The target was a 3-oxoacyl-ACP synthase from Bacillus, possibly just one domain of it: MIQEQTKIPRPILTQDAKERIENKLLISYLGEEEVLLTYYKDGYLYKNYITVADINPLNKTITCTDVVFHNQRMFKFGDVVEVE

The starting binder was an antibody Fv, numbered sequentially along each chain: VH: EVQLVESGGGLVQPGRSLRLSCAASGFTFSNHFMHWVRQVPGKGLEWVSGILPDDYGTGYVKSVKGRFTISRDNAKNSLYLQMNSLRAEDTALYYCVKITLSLLGDDFSGSWGQGTLVTVSS VL: DIQMTQSPSTLSASVGDRVTITCRASQSVKKKLAWYQQKPGKAPKFLIYKVSSLARGTPSRFSGSGDGTEFSLTISSLQPDDFATYYCLEIKLFPWTFGQGTKVEIK

Folding the sequences together gives this model.
Amino acid sequence: MIQEQTKIPRPILTQDAKERIENKLLISYLGEEEVLLTYYKDGYLYKNYITVADINPLNKTITCTDVVFHNQRMFKFGDVVEVE
Amino acid sequence: EVQLVESGGGLVQPGRSLRLSCAASGFTFSNHFMHWVRQVPGKGLEWVSGILPDDYGTGYVKSVKGRFTISRDNAKNSLYLQMNSLRAEDTALYYCVKITLSLLGDDFSGSWGQGTLVTVSS
Amino acid sequence: DIQMTQSPSTLSASVGDRVTITCRASQSVKKKLAWYQQKPGKAPKFLIYKVSSLARGTPSRFSGSGDGTEFSLTISSLQPDDFATYYCLEIKLFPWTFGQGTKVEIK
């Protein structure tokens, strides 16, 4: 049985949640620690285990290394919904 | 405006204890990495201790590990350093420090308090 | 433990001079390096983070460069306000390690 996914609107985060997400991303960056990143793209939420390789405060982006495939990907901070 | 105000310094004899406090305002204290940094008058800077948000952890420089304890009280927006078994080499100006790599704000910022002087001598 | 070594310890210069301070790490810190300025009787002031990114309020005459183990802070044209002691700092979760400082004095 294939489970259909319905598009969701972009989640709205409190300022406090955004600050917590920023802190967990900084911990991953400064400590080189793996985290589970949840991000929003085109109506869906995705999850990837990553480490943060770089932070760009001017562009409000992070560069992450995927734990499984080791490729680098860039994410807008505004698209990050959760960090575990 | 970020403000960090240290207190609790003073003159004490070796082997005694002091508790430093840092009152914070102008930012969401509970979500920030906080640190103590010390400076012997006329000398360089030395990181002493740091504390992460929530329960993510603490750290200490080797010379103070086991003697000093960093803590925070998020309800009072306050950072603490309990300093036990003080030694002459702990004599310094102690700064409360906040550093932010902001993905939310318009800038990268770092703030230091004015420092509180601890003198350990007979 | 990482060691951060600055050179020179003291630098004498005149207003308008180009000055360069170096900082060497005993092992790679990648780009997790910052620079602080401190004037007598004042708390340190944050200048540069991530090797080359200017902190808010840092004049454009300041620049940083380097990667891994060797880093520089350059002041392109020294101003009276720039006579101070400068520290490099490795920033990771814990511990932070400062260089011993470079005092920039008027010639």

The site combined the target's helical stretch from Gln15 to Gly31, the adjoining Glu32 and Glu33, a strand-and-loop segment from Asp54 to Ile62, and Phe77. Heavy CDR-H1 and CDR-H2 lay along the helical part, CDR-H3 reached across both segments, and the light chain sat around target Tyr29 to Glu32. All structures and binding effects here were model predictions, with nothing measured at the bench.

## Mutant 1

Here's the takeaway for heavy Asn31 to Gln, heavy Phe33 to Trp and light Leu93 to His: predicted binding deteriorated sharply. Asn31 had hydrogen-bonded to target Glu19 and Asn23, while Phe33 and Leu93 both rested on target Ile27 and Leu30. Extra bulk or polarity may have spoiled that greasy patch, but the mutant could not be placed reliably and no single swap could be blamed.

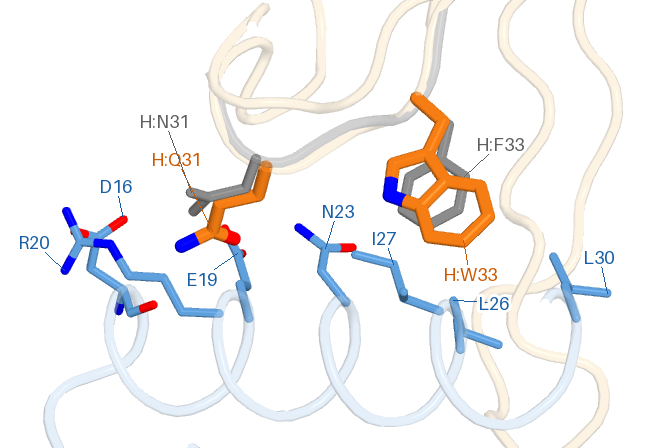
Heavy Asn31 to Gln and Phe33 to Trp, overlaid on the earlier pose near target Glu19, Asn23 and Ile27, with old side chains gray, new ones orange and target residues blue. Dashes in these pictures mark polar contacts in a single prediction; the description keeps to bonds found in a majority of the models.

## Mutant 2

According to the structural model, heavy Leu104 to Asp greatly decreased binding. This CDR-H3 leucine had nestled against target Lys18, Glu19, Glu22 and Phe77. No trustworthy pose emerged, but in this setting Asp plausibly gave up useful packing and put negative charge beside two glutamates.

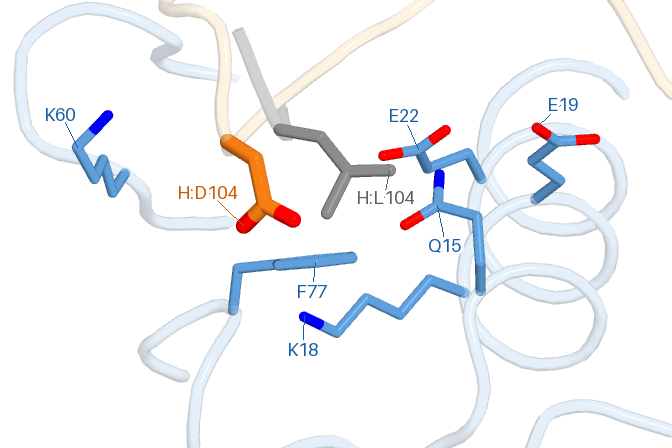
Heavy Leu104 to Asp near target Lys18, Glu19, Glu22 and Phe77.

## Mutant 3

With heavy Ser102 to Pro and light Leu93 to Glu, predicted binding was weaker than in the running best. Ser102 had only grazed target Glu22, Pro57 and Lys60. The pose was uncertain: proline might have distorted CDR-H3, or glutamate might have suited the nonpolar surface under Leu93 poorly.

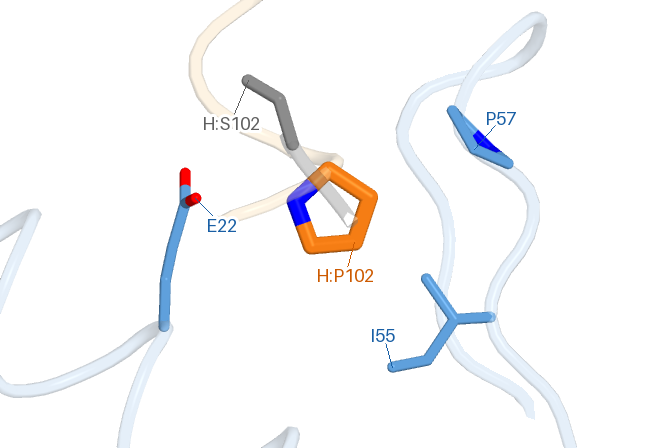
Heavy Ser102 to Pro near target Glu22, Ile55 and Pro57.

## Mutant 4

For heavy Leu101 to Ile plus light Lys31 to Asn, modelled engagement of the target intensified. The branched Ile shifted its packing from target Tyr29 to Leu26. Light Lys31 had lacked a stable partner, whereas the shorter Asn hydrogen-bonded to target Tyr29 and Asp54. Either could have helped, and both were carried forward in the new running best.

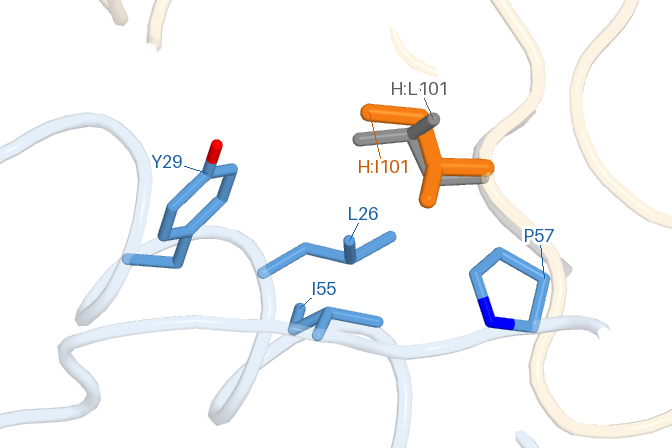
Heavy Leu101 to Ile near target Leu26 and Tyr29.

## Mutant 5

The predicted effect of heavy Leu104 to Ser, heavy Asp107 to Met and light Lys30 to Arg was unfavorable. Ser lost the leucine's hold on target Lys18, Glu19, Glu22 and Phe77, my main suspect. Position 107 moved from target Pro57 and Leu58 to Tyr29 and Ile55, while light Arg30 kept the salt bridge to target Glu32.

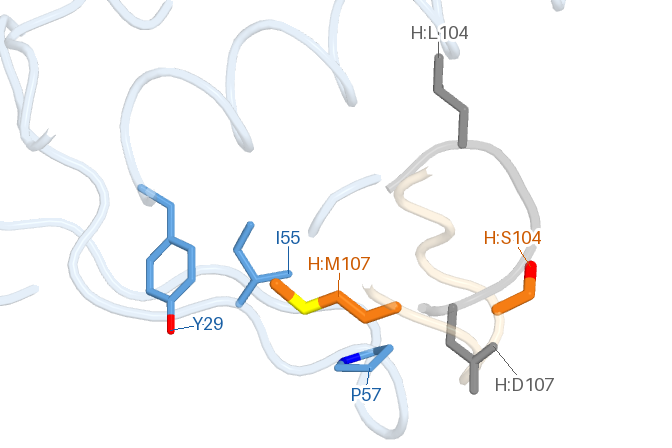
Heavy Leu104 to Ser and Asp107 to Met near target Tyr29, Ile55 and Pro57, with the old binder overlaid on the new pose.

## Mutant 6

Light Leu93 to Ser had a clear takeaway: computed binding deteriorated badly. The CDR-L3 leucine had covered target Ile27, Leu30 and Gly31, with a backbone hydrogen bond to Leu30. No reliable pose remained, suggesting that a small polar side chain could not replace this hydrophobic anchor.

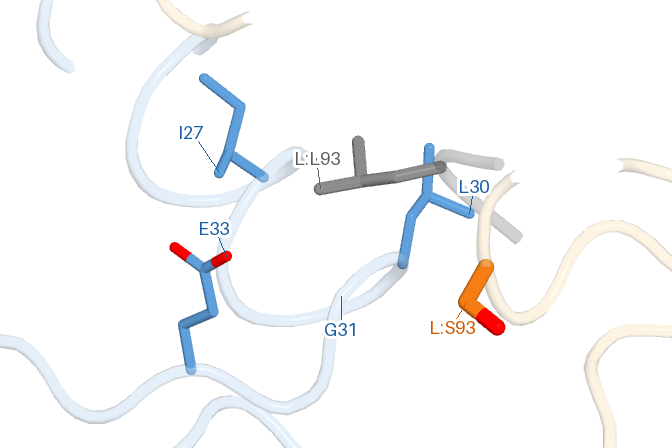
Light Leu93 to Ser, overlaid on the earlier pose near target Ile27, Leu30 and Gly31.

## Mutant 7

In the model, heavy Phe33 to Leu, Gly57 to Arg and Asp107 to Arg together increased binding. Arg57 gave CDR-H2 a salt bridge to target Glu33, which glycine could not offer. Leu33 merely brushed target Leu30, giving up Phe's broad packing, and Arg107 kept target Leu58 but lost Pro57. Heavy Thr28 also replaced heavy Asn31 in bonding to target Glu19. The salt bridge was a plausible contributor, though never isolated, and all three swaps joined the running best.

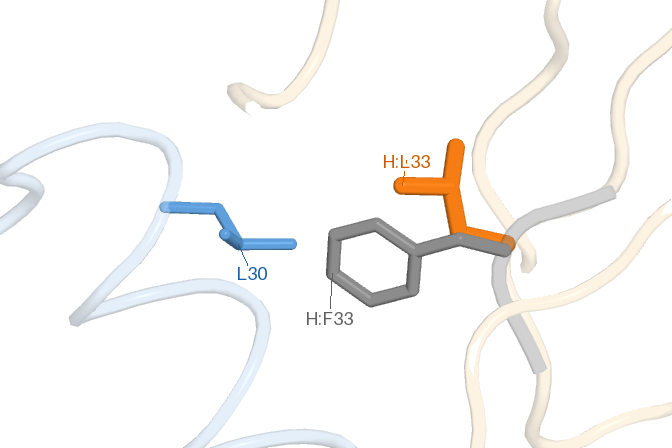
Heavy Phe33 to Leu beside target Leu30, with the old binder overlaid on the new pose.

## Mutant 8

With heavy Arg57 to His and light Asn31 to Ile, the modelled complex was weaker than with the running best. His, shorter and mostly neutral, lost the bridge to target Glu33, and Ile could not make Asn's hydrogen bond to target Tyr29. Either loss could have accounted for the drop.

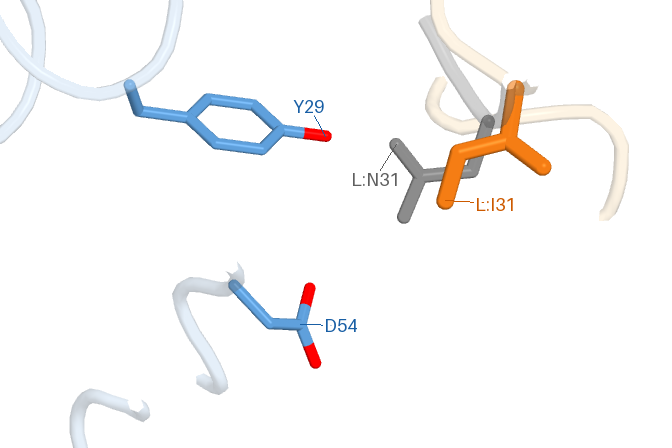
Light Asn31 to Ile near target Tyr29 and Asp54.

## Mutant 9

After heavy Asp54 to Ser and light Lys30 to Arg, predicted engagement persisted essentially unchanged. Asp54 had hardly reached target Lys24, so Ser had little to lose. Arg preserved the bridge to target Glu32, suggesting that either positive side chain would serve. Neither swap was kept.

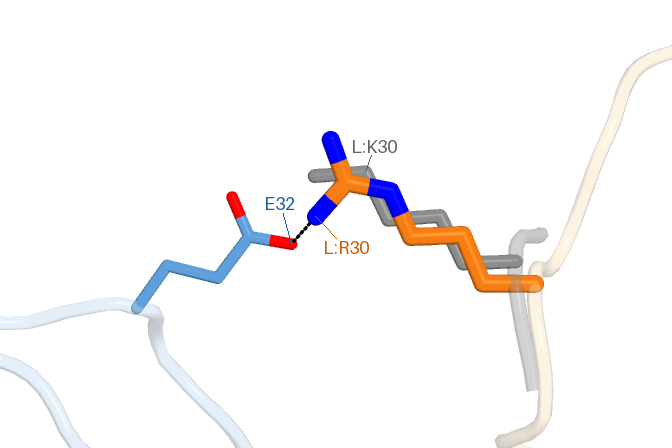
Light Lys30 to Arg beside target Glu32.

## Mutant 10

The computed effect of heavy Ile101 to Val with Phe108 to Met was roughly null. Val retained Ile's contacts with target Glu22, Leu26 and Ile55. Met only skimmed target Leu26 and Pro57, where Phe had packed against both and Ile55. The contacts did not explain why that cost so little, and the running best stayed.

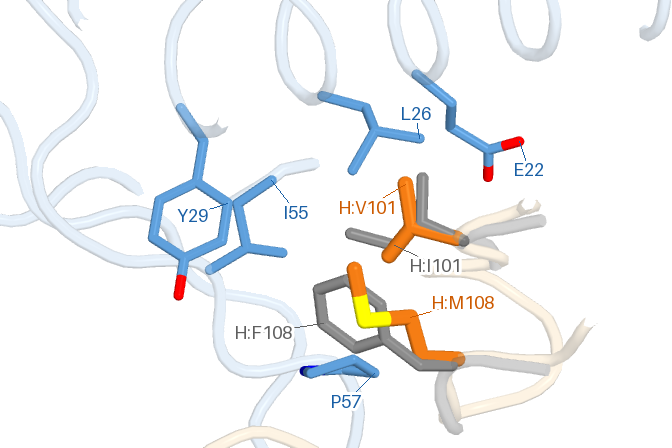
Heavy Ile101 to Val and Phe108 to Met near target Leu26, Ile55 and Pro57.

## Mutant 11

Here's the takeaway for heavy Leu103 to Phe: predicted binding improved. Leu had packed against target Glu22, Ile55 and Phe77. Phe kept those and the backbone hydrogen bond to Glu22, added packing on target Pro57, Lys60 and Ile62, and made a backbone hydrogen bond to Lys60. The ring apparently filled this largely hydrophobic pocket more completely, and the mutant became the running best.

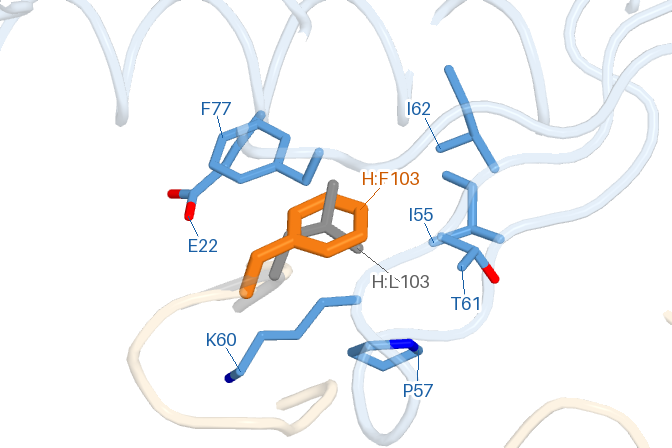
Heavy Leu103 to Phe among target Glu22, Ile55, Pro57, Lys60, Ile62 and Phe77.

## Mutant 12

According to the model, heavy Leu104 to Arg with light Leu93 to Tyr decreased binding steeply. By now Leu104 only grazed the target, and Arg gained a hydrogen bond to target Gln15, packing on Lys18 and a salt bridge to Glu22. Tyr, however, held none of Leu93's contacts with target Ile27, Leu30 and Gly31. That loss probably outweighed the gains.

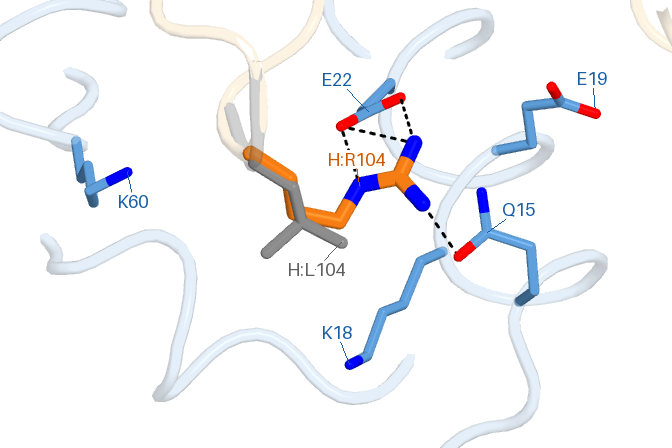
Heavy Leu104 to Arg near target Gln15, Lys18 and Glu22.

## Mutant 13

With heavy Ile101 to Val and light Leu93 to Ser, predicted binding was far weaker than in the running best. Val lost target Ile55 but kept Glu22, Leu26 and Pro57. Ser, already damaging alone, disengaged from the target's Ile27 and Leu30 patch and was the likelier cause. Light Trp96 picked up target Leu30, evidently without compensating.

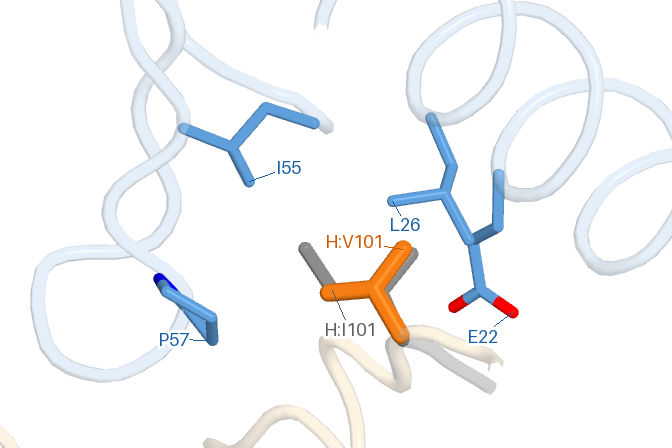
Heavy Ile101 to Val near target Glu22, Leu26, Ile55 and Pro57.

## Mutant 14

For heavy Leu104 to Asp, light Ile91 to Tyr and light Leu93 to Ser, modelled engagement waned dramatically. Asp104, like the leucine, made only glancing contact. Tyr91 added target Tyr29 to Ile's contact with Leu30, but this neighboring ring apparently could not make up for Ser93 leaving its patch.

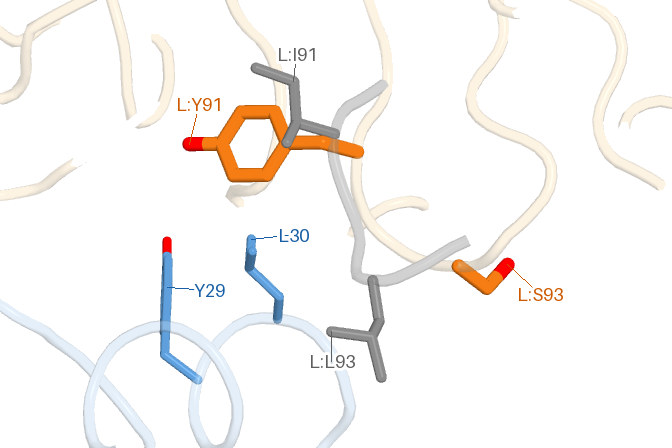
Light Ile91 to Tyr and Leu93 to Ser near target Tyr29 and Leu30, with the old binder overlaid on the new pose.

## Mutant 15

The predicted effect of heavy Leu104 to Asp, heavy Asp106 to Gly and light Leu93 to Ser was strongly unfavorable. Gly removed a salt bridge to target Lys60, Asp104 stayed loosely engaged, and Ser93 again found no steady partner. With the anchor missing, the cost of the lost bridge could not be judged.

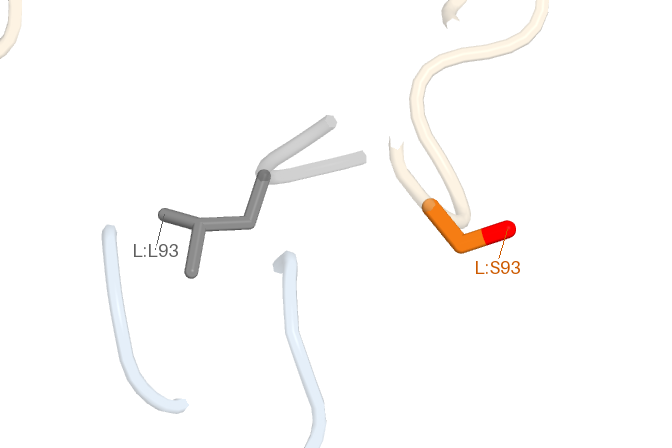
Light Leu93 to Ser, with the old binder overlaid on the new pose and no target residue close enough to draw.

## Mutant 16

The takeaway for heavy Ile101 to Val with Leu104 to Asp was that computed binding improved. Val kept target Glu22 and Pro57 but released Leu26 and Ile55, while Asp turned a marginal contact into a salt bridge with target Lys18. Asp104 had been very costly in the starting design, where Leu104 was well packed. Here there was little packing to sacrifice and light Leu93 was intact, which may explain the reversal. Both swaps entered the running best, with the credit unresolved.

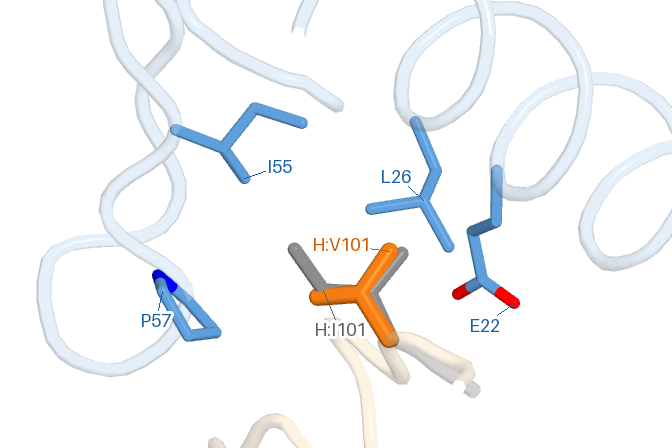
Heavy Ile101 to Val beside target Glu22, Leu26, Ile55 and Pro57.

## Mutant 17

In the structural model, heavy Asp54 to Ser left binding about where it was. A faint contact with target Lys24 disappeared, consistent with this CDR-H2 position contributing little. The swap was not kept.

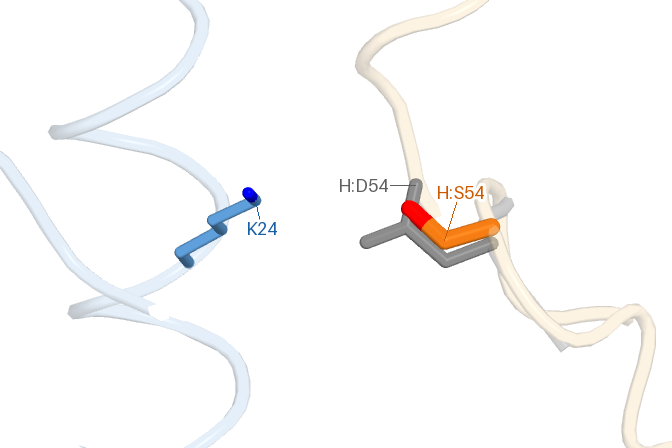
Heavy Asp54 to Ser near target Lys24.

## Mutant 18

With heavy Thr28 to Asp and Arg57 to Lys, predicted binding was about as strong as in the running best. Lys maintained the bridge to target Glu33. Asp lost Thr's hydrogen bonds to target Glu19 and sat near the like-charged Asp16. Small packing shifts elsewhere did not clearly explain the tolerance, and neither swap was kept.

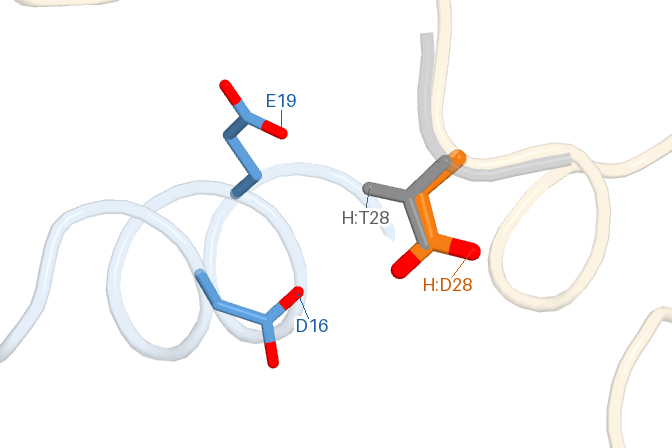
Heavy Thr28 to Asp near target Asp16 and Glu19.

## What this target wanted

The best design overall was mutant 16, predicted to bind far better than the start, with a confidently modelled interface. It carried heavy Leu33, Arg57, Val101, Phe103, Asp104 and Arg107, plus light Asn31.

Its sequence: VH: EVQLVESGGGLVQPGRSLRLSCAASGFTFSNHLMHWVRQVPGKGLEWVSGILPDDYRTGYVKSVKGRFTISRDNAKNSLYLQMNSLRAEDTALYYCVKITVSFDGDRFSGSWGQGTLVTVSS VL: DIQMTQSPSTLSASVGDRVTITCRASQSVKNKLAWYQQKPGKAPKFLIYKVSSLARGTPSRFSGSGDGTEFSLTISSLQPDDFATYYCLEIKLFPWTFGQGTKVEIK

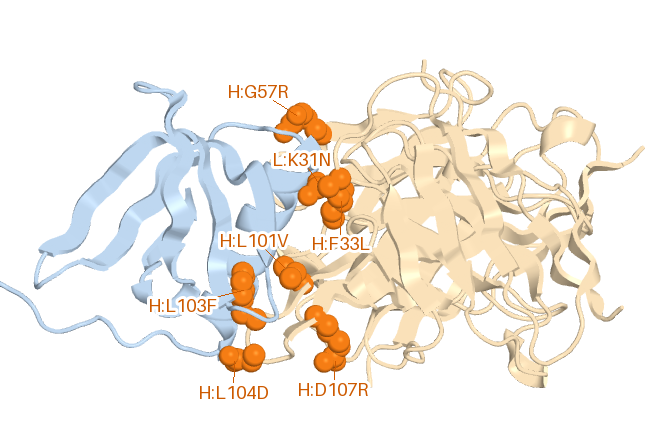
The whole final complex, with the target pale blue, the binder pale orange and side chains that differ from the start as orange spheres.

The predictions favored two hydrophobic anchors: light Leu93 on target Ile27, Leu30 and Gly31, and heavy Phe103 in the pocket around target Ile55, Pro57, Ile62 and Phe77. Beside that pocket, Ile or Val suited heavy 101, and Phe or Met was tolerated at heavy 108.

Around the anchors, they favored complementary polar groups: Lys or Arg at light 30 and heavy 57 for target Glu32 and Glu33, and Asn at light 31 for target Tyr29 and Asp54. Light Lys32, light Lys50 and heavy Asp106 also bridged to target Glu32, Asp54 and Lys60, respectively, though their value was never isolated. Heavy 104 depended on context, with Leu favored while it packed well and Asp, facing target Lys18, workable once that packing had faded.

The things to avoid were shrinking a well-packed leucine to a polar residue and, above all, replacing light Leu93. Every mutant with Ser, His, Glu or Tyr there was predicted to bind worse, whatever it gained elsewhere.